Scientist: The target is a CULT domain-containing protein from a Limisphaerales bacterium.

Target sequence: MATFWYQYSTPKPVPAPLARLSSPPQDETWLCSWCLNHVADEMDRFTISGADELTFVNPAGKRFKIITFKRAPGCAQRGAPTFKQTWFPGFAWTYSVCRRCGTQLGWKYLGHGEFYGLIKDRLVRGSLVWN

Starting minibinder: SDEEAKRSAEIIIRRIFDMAEENPEGSRRGLIAEIKRIAEWLKKQIGKISTKFLRRRARALYELFEENKEELAKYFSEEELEEIRRVLKELMNL

The predicted pose of the binder on its target:
Amino acid sequence: MATFWYQYSTPKPVPAPLARLSSPPQDETWLCSWCLNHVADEMDRFTISGADELTFVNPAGKRFKIITFKRAPGCAQRGAPTFKQTWFPGFAWTYSVCRRCGTQLGWKYLGHGEFYGLIKDRLVRGSLVWN
Amino acid sequence: SDEEAKRSAEIIIRRIFDMAEENPEGSRRGLIAEIKRIAEWLKKQIGKISTKFLRRRARALYELFEENKEELAKYFSEEELEEIRRVLKELMNL
Repeated sequence: MATFWYQYSTPKPVPAPLARLSSPPQDETWLCSWCLNHVADEMDRFTISGADELTFVNPAGKRFKIITFKRAPGCAQRGAPTFKQTWFPGFAWTYSVCRRCGTQLGWKYLGHGEFYGLIKDRLVRGSLVWN
Repeated sequence: SDEEAKRSAEIIIRRIFDMAEENPEGSRRGLIAEIKRIAEWLKKQIGKISTKFLRRRARALYELFEENKEELAKYFSEEELEEIRRVLKELMNL
């Protein structure tokens, strides 16, 4: 009889409560929390792995809540792309900073396409702060 | 709203602590210059951004600086804290 190996599968995700699944309107804007510069739009939001946001921890133990965008025209990039400690296998990254004030808002990812992972706590919604 | 201005202020002070902790010896003058530059930019955005939101966020942040002054003093001199307080007072009086 041949040797038979079972491997533990990762635990299945627990379904999110329905009451917490609302999304911002498609015409919502996202601003830098520091200088309120317009950096991205909700219409360019997308999800990875079906999650509204993703949480990662860097090597220093700092926790980041990330939301992802196909475009972030209010951001500028800093540094050369690198694969070191990337959170998205197959994607190199650069720092993404606010184009107006220079504060780091997240990272730009480059691979079989490109996208931006922006730190949700460093953004505010424009509808909550504009006239 | 008051809640969004307060939440935004809490995010800002948390980031100030994080930046000070990451660079305990090197970045305070640069950080203060950045705060001043951001405040001048925000004043130029008054017609677009709610003046009420800016005033309320500045007040909430001022109060957070007072509530946390002993911890902030581990990273900032009193002169540096007073520079930041002056910027916040200007924004509170828009």

Colleague: Every structure and binding effect here is predicted by computation, not measured.

Scientist: The first variant is I11N/F53Y. The binder's I11, in helix 1, touches target D121, and F53, in helix 3, rests against target L36 and V129. What happens?

Colleague: Predicted affinity rises, so this becomes the parent. N11 hydrogen-bonds to D121's backbone, while Y53 stays against V129. An amide probably suits that polar spot, though either substitution could be responsible.

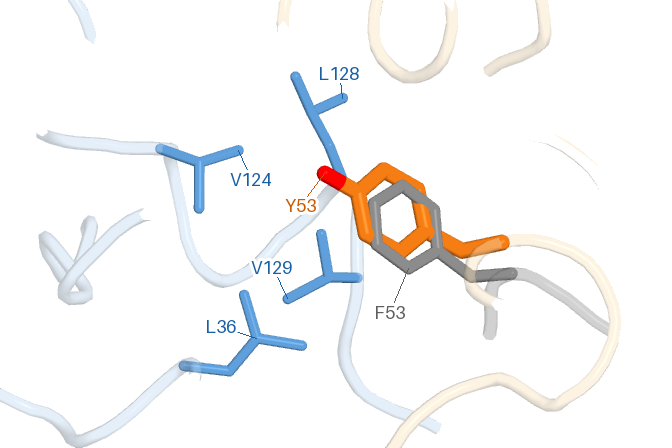
F53Y near target L36 and V129, with the old side chain gray, the new one orange and target residues blue. In every panel, a dashed line is a polar contact in that particular model; the text counts only contacts that most of the models share.

Scientist: Next is I49L/R57Y. The binder's loop residue I49 touches target L36, and R57, in helix 3, hydrogen-bonds to the backbone of target S33 and W34.

Colleague: The modelled interaction gets much weaker, and the binder cannot be placed reliably. Tyrosine may be unable to reproduce arginine's backbone bonds.

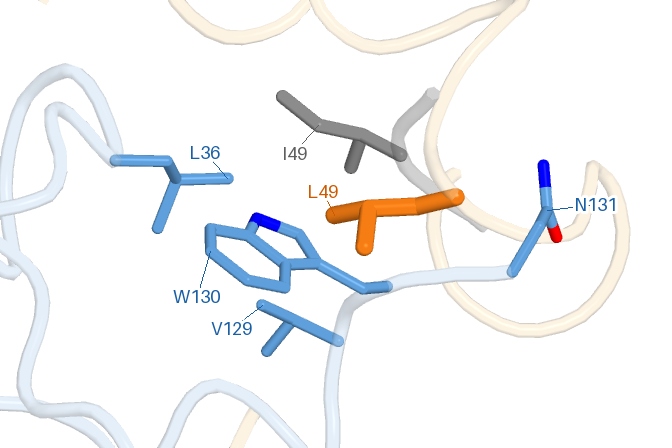
I49L near target L36 and W130, with the variant overlaid on the parent's pose.

Scientist: What about R14Y/W41I? In helix 1, R14 forms a salt bridge with target D121. In helix 2, W41 touches target C35 and R100 and bonds to C35's backbone.

Colleague: Predicted affinity hardly moves, and the parent stays. Y14 has no lasting contact, while I41 lies against target R100 and C101. The lost bonds seem dispensable, unless new contacts elsewhere compensate.

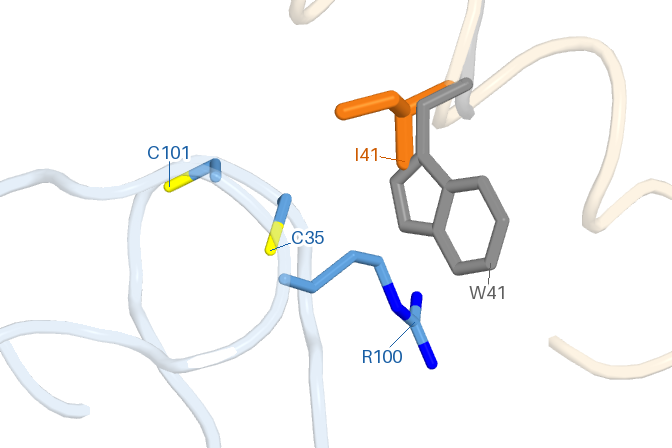
W41I near target C35, R100 and C101, with the parent overlaid on the new pose.

Scientist: And R29K/W41R? That replaces the same tryptophan, plus a helix 2 arginine with no steady hold on the target.

Colleague: Predicted affinity falls. K29 makes no lasting contact either, and R41 brings a positive charge beside target R100, so repulsion is a likely cause.

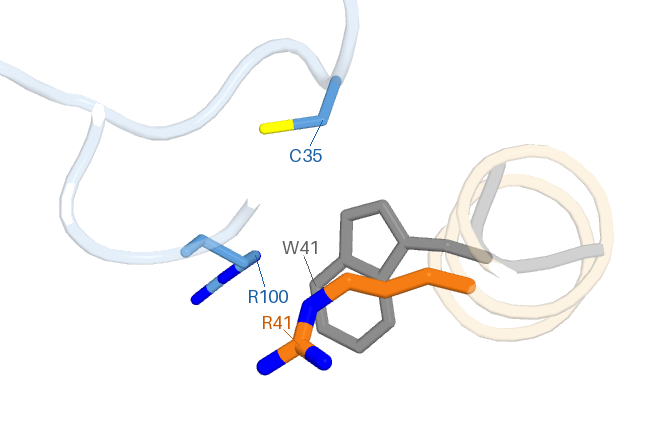
W41R beside target C35 and R100.

Scientist: I38N/W41Y changes that tryptophan along with I38, which sits in helix 2 against target W34, C35 and C101.

Colleague: The modelled interaction gets stronger, making this the new parent. N38 hydrogen-bonds to target W34's backbone while touching W34 and C35, and Y41 lies against R100. The binder's I12 and E34 also gain contact with W34. The added polar bonds plausibly help, but the two substitutions aren't separated here.

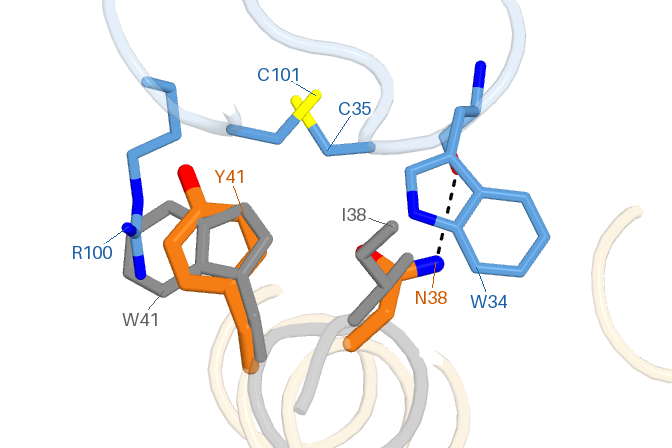
I38N/W41Y among target W34, C35, R100 and C101.

Scientist: Then I12R/E22Q, both in helix 1? I12 now touches target W34, while E22 has no steady partner.

Colleague: Predicted affinity drops sharply, with no trustworthy placement of the binder. A long, charged arginine may fit poorly where isoleucine meets the tryptophan.

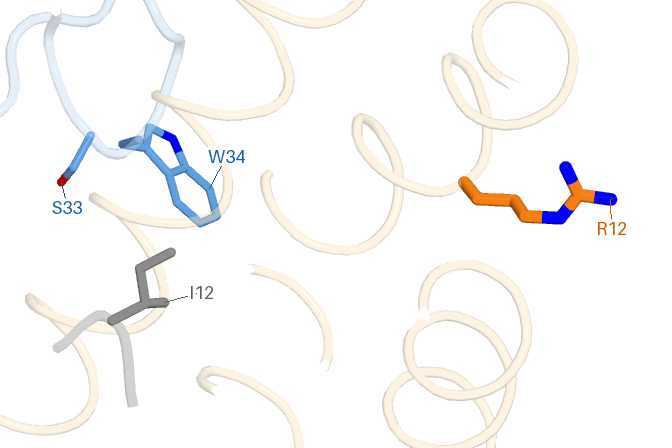
I12R near target S33 and W34, with the variant overlaid on the parent's pose.

Scientist: N38V/Y41E replaces the asparagine bonded to target W34 and the tyrosine against target R100.

Colleague: The modelled interaction weakens greatly. V38 still touches W34 and C35 but lacks the hydrogen bond, and E41 only grazes R100. Losing both the bond and the ring's contact probably explains it.

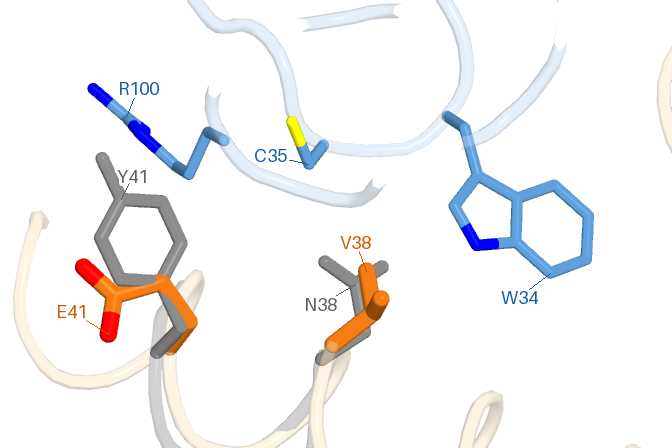
N38V/Y41E near target W34, C35 and R100.

Scientist: How does I49L/R57I fare? I49 touches target L36 and bonds through its backbone to N131, while R57 holds the target's S33 and W34 backbone.

Colleague: There is a large fall in predicted affinity. L49 keeps the N131 bond but trades L36 for target W130, and I57 loses hold of the target. Either change could matter.

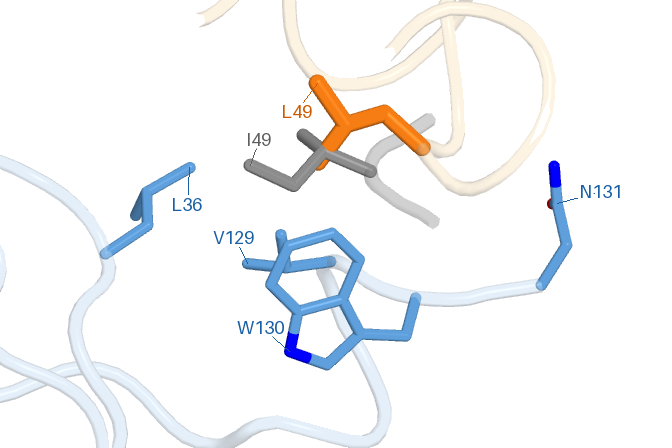
I49L among target L36, V129, W130 and N131.

Scientist: Consider S1Y/K48H. The binder's first residue just brushes target L128, and K48, in the loop, bonds backbone to backbone with target N131.

Colleague: The modelled interaction is much weaker. Yet Y1 rests against L128, and H48 keeps the bond and adds contact with target W130. These contacts don't explain the loss.

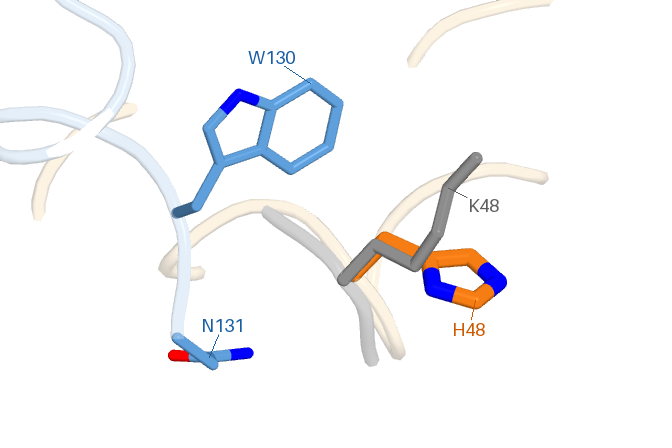
K48H beside target W130 and N131, with the parent overlaid on the new pose.

Scientist: What of E34I/N38I? The binder's E34 and N38, both in helix 2, touch and hydrogen-bond to target W34.

Colleague: Predicted affinity declines. I34 only skims target W34 and C101, while I38 touches W34, C35 and C101. Both hydrogen bonds disappear, and nonpolar contact apparently cannot replace them.

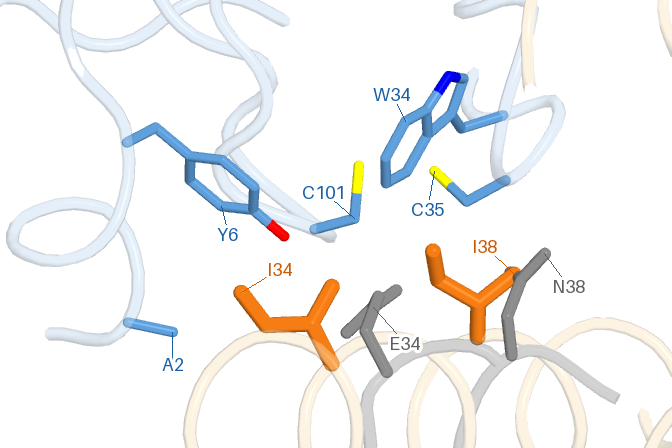
E34I/N38I around target W34, C35 and C101.

Scientist: I49L/R57A again alters the binder's contact with target L36 and its bonds to the S33 and W34 backbone.

Colleague: The modelled interaction weakens, though less than with I49L/R57I. L49 again shifts to target W130, and A57 makes no steady contact. Only position 57 differs between those variants, so alanine seems less disruptive there than isoleucine.

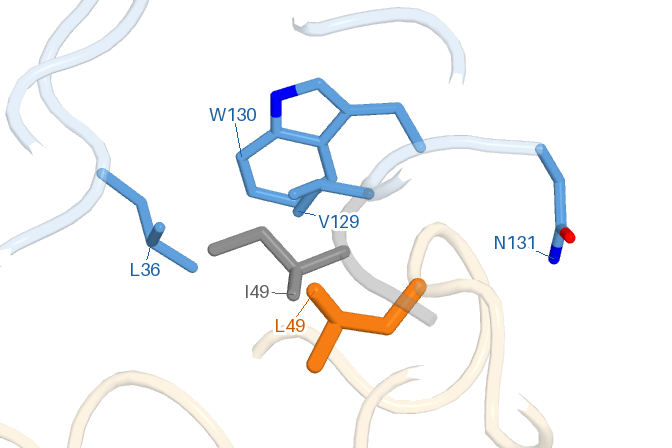
I49L near target L36, W130 and N131.

Scientist: And N38I/G47S? N38 bonds to target W34's backbone, and G47, in the loop, uses its own backbone to bond to target N131.

Colleague: Predicted affinity goes down. S47 preserves its bond. I38 touches target W34, C35 and C101 without hydrogen bonding, and the binder's I12 and E34 lose W34. That suggests asparagine helps organize this patch.

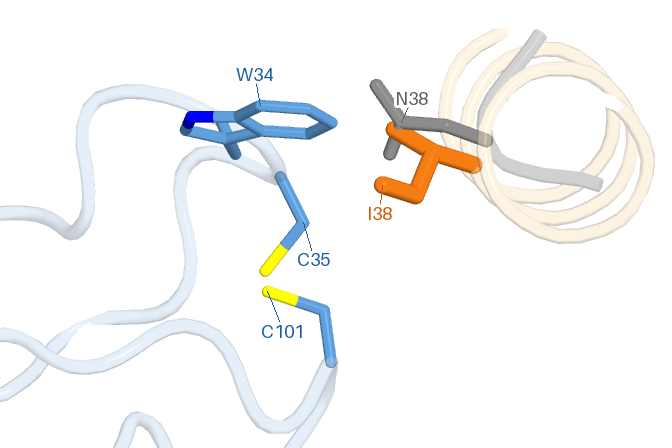
N38I beside target W34, C35 and C101.

Scientist: K48M/R57H changes the lysine whose backbone meets target N131 and the arginine bonded to target S33 and W34.

Colleague: A much weaker interaction is modelled. M48 keeps the backbone bond and touches target W130, but H57 has no lasting contact. Histidine is probably too short to stand in for arginine.

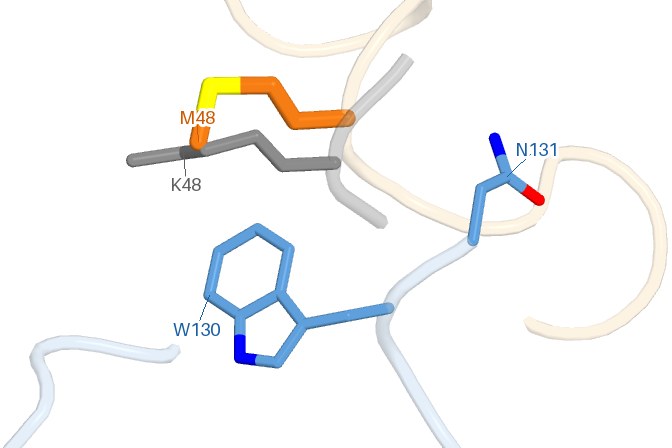
K48M near target W130 and N131, with the parent overlaid on the new pose.

Scientist: Next, R15K/L54Y. In helix 1, R15 bonds to target T103 and Q104's backbone, and touches R122 despite their like charges. L54, in helix 3, grazes target L36.

Colleague: Predicted affinity falls steeply. K15 keeps the T103 bond and touches target W34, but loses Q104 and R122, while Y54 has no steady target contact. Arginine's branched tip may bridge groups that lysine cannot, although the bulkier tyrosine could also contribute.

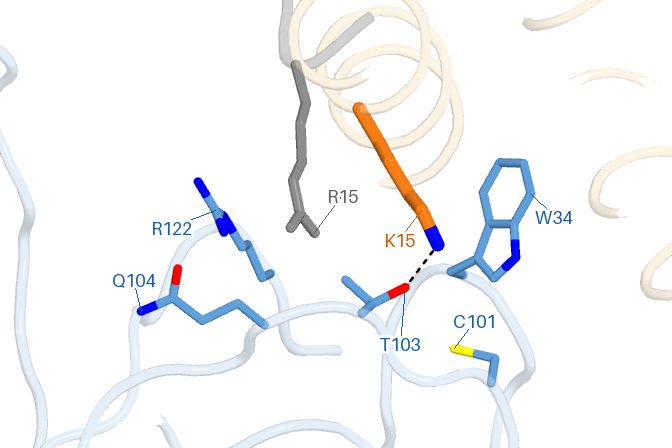
R15K among target W34, T103, Q104 and R122.

Scientist: What does N11Y/G47H do? N11 bonds to target D121's backbone, and G47 to target N131.

Colleague: It greatly weakens the modelled interaction. Y11 leaves D121 to touch target S33 and R122 and bond to T103, while H47 scarcely reaches N131. The binder's R15 also loses R122, so the larger ring may disturb its neighbour.

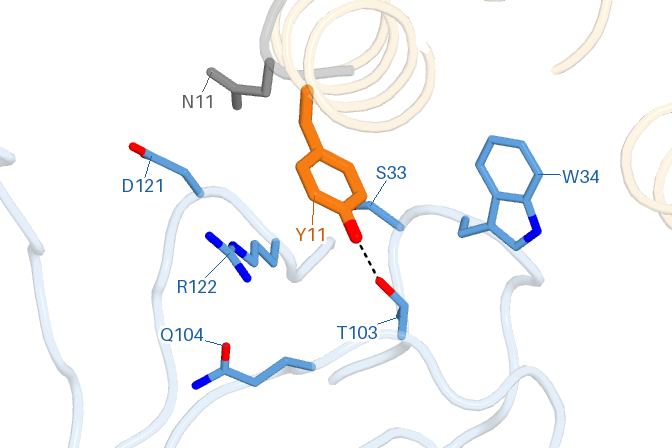
N11Y near target S33, T103, D121 and R122.

Scientist: E34I/N38Y again replaces the binder's hydrogen-bonding partners for target W34.

Colleague: Predicted affinity is far lower, and no dependable pose emerges. The outcome is worse than with E34I/N38I, suggesting that tyrosine is too bulky at position 38.

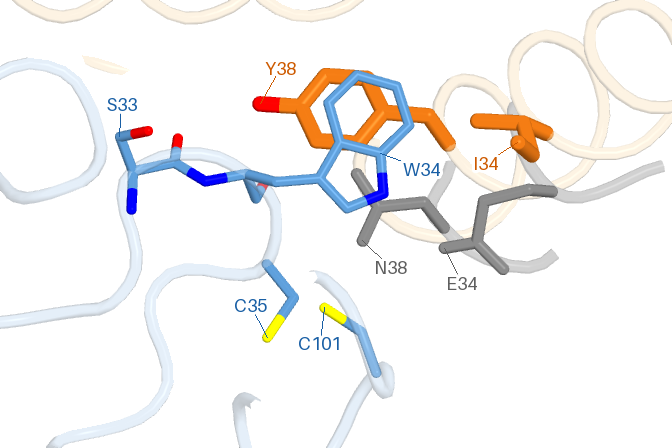
E34I/N38Y near target W34 and C35, with the variant overlaid on the parent's pose.

Scientist: And Y41D/L42R? In helix 2, Y41 lies against target R100 and L42 against target L36.

Colleague: The modelled interaction becomes far weaker. D41 forms a salt bridge with R100, but R42 leaves L36, bonds to target C35's backbone and sits near R100's positive charge. Repulsion and lost nonpolar contact probably outweigh the new bonds.

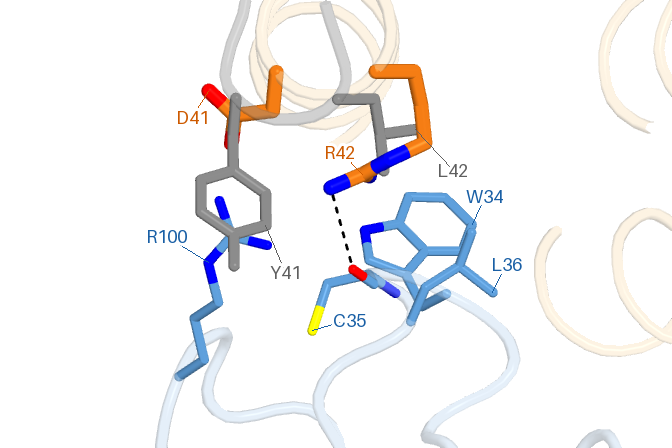
Y41D/L42R near target C35, L36 and R100.

Scientist: Which design comes out best overall?

Colleague: The one carrying I11N/I38N/W41Y/F53Y, with predicted affinity far above the start.

Final sequence: SDEEAKRSAENIIRRIFDMAEENPEGSRRGLIAEIKRNAEYLKKQIGKISTKYLRRRARALYELFEENKEELAKYFSEEELEEIRRVLKELMNL

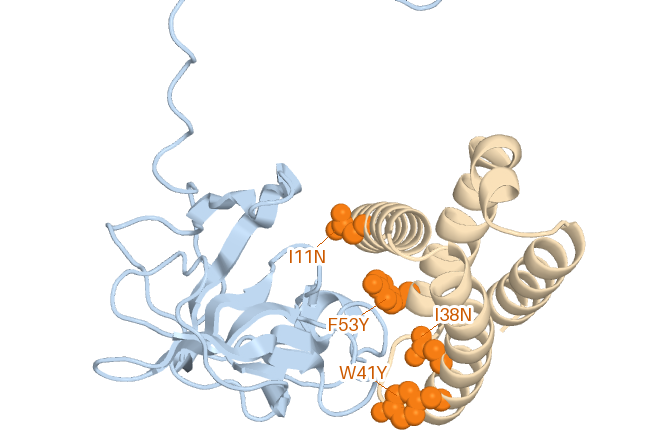
The final complex, with the target pale blue, the binder pale orange and the substituted side chains as orange spheres.

Scientist: So what does this target want from a binder?

Colleague: Substitutions came in pairs, so individual roles are inferred. The predictions favor side chains that hydrogen-bond to the target's loop backbone: binder N11 to D121, R15 to Q104, N38 to W34, and R57 to S33 and W34. Target W34 is central, also receiving a hydrogen bond from binder E34 and nonpolar contact from I12 and I35.

Binder L42, I49 and Y53 supply hydrophobic cover for target L36, and the backbone of binder residues 47 to 50 bonds to target V129 and N131. Position 41 does best uncharged against target R100, even though an acid can form a salt bridge there.

The predictions argue against replacing the binder's R15 or R57, placing large rings at 11 or 38, or adding charge at 12, 41 or 42. Extra contact with target W130 never accompanies a gain in predicted affinity.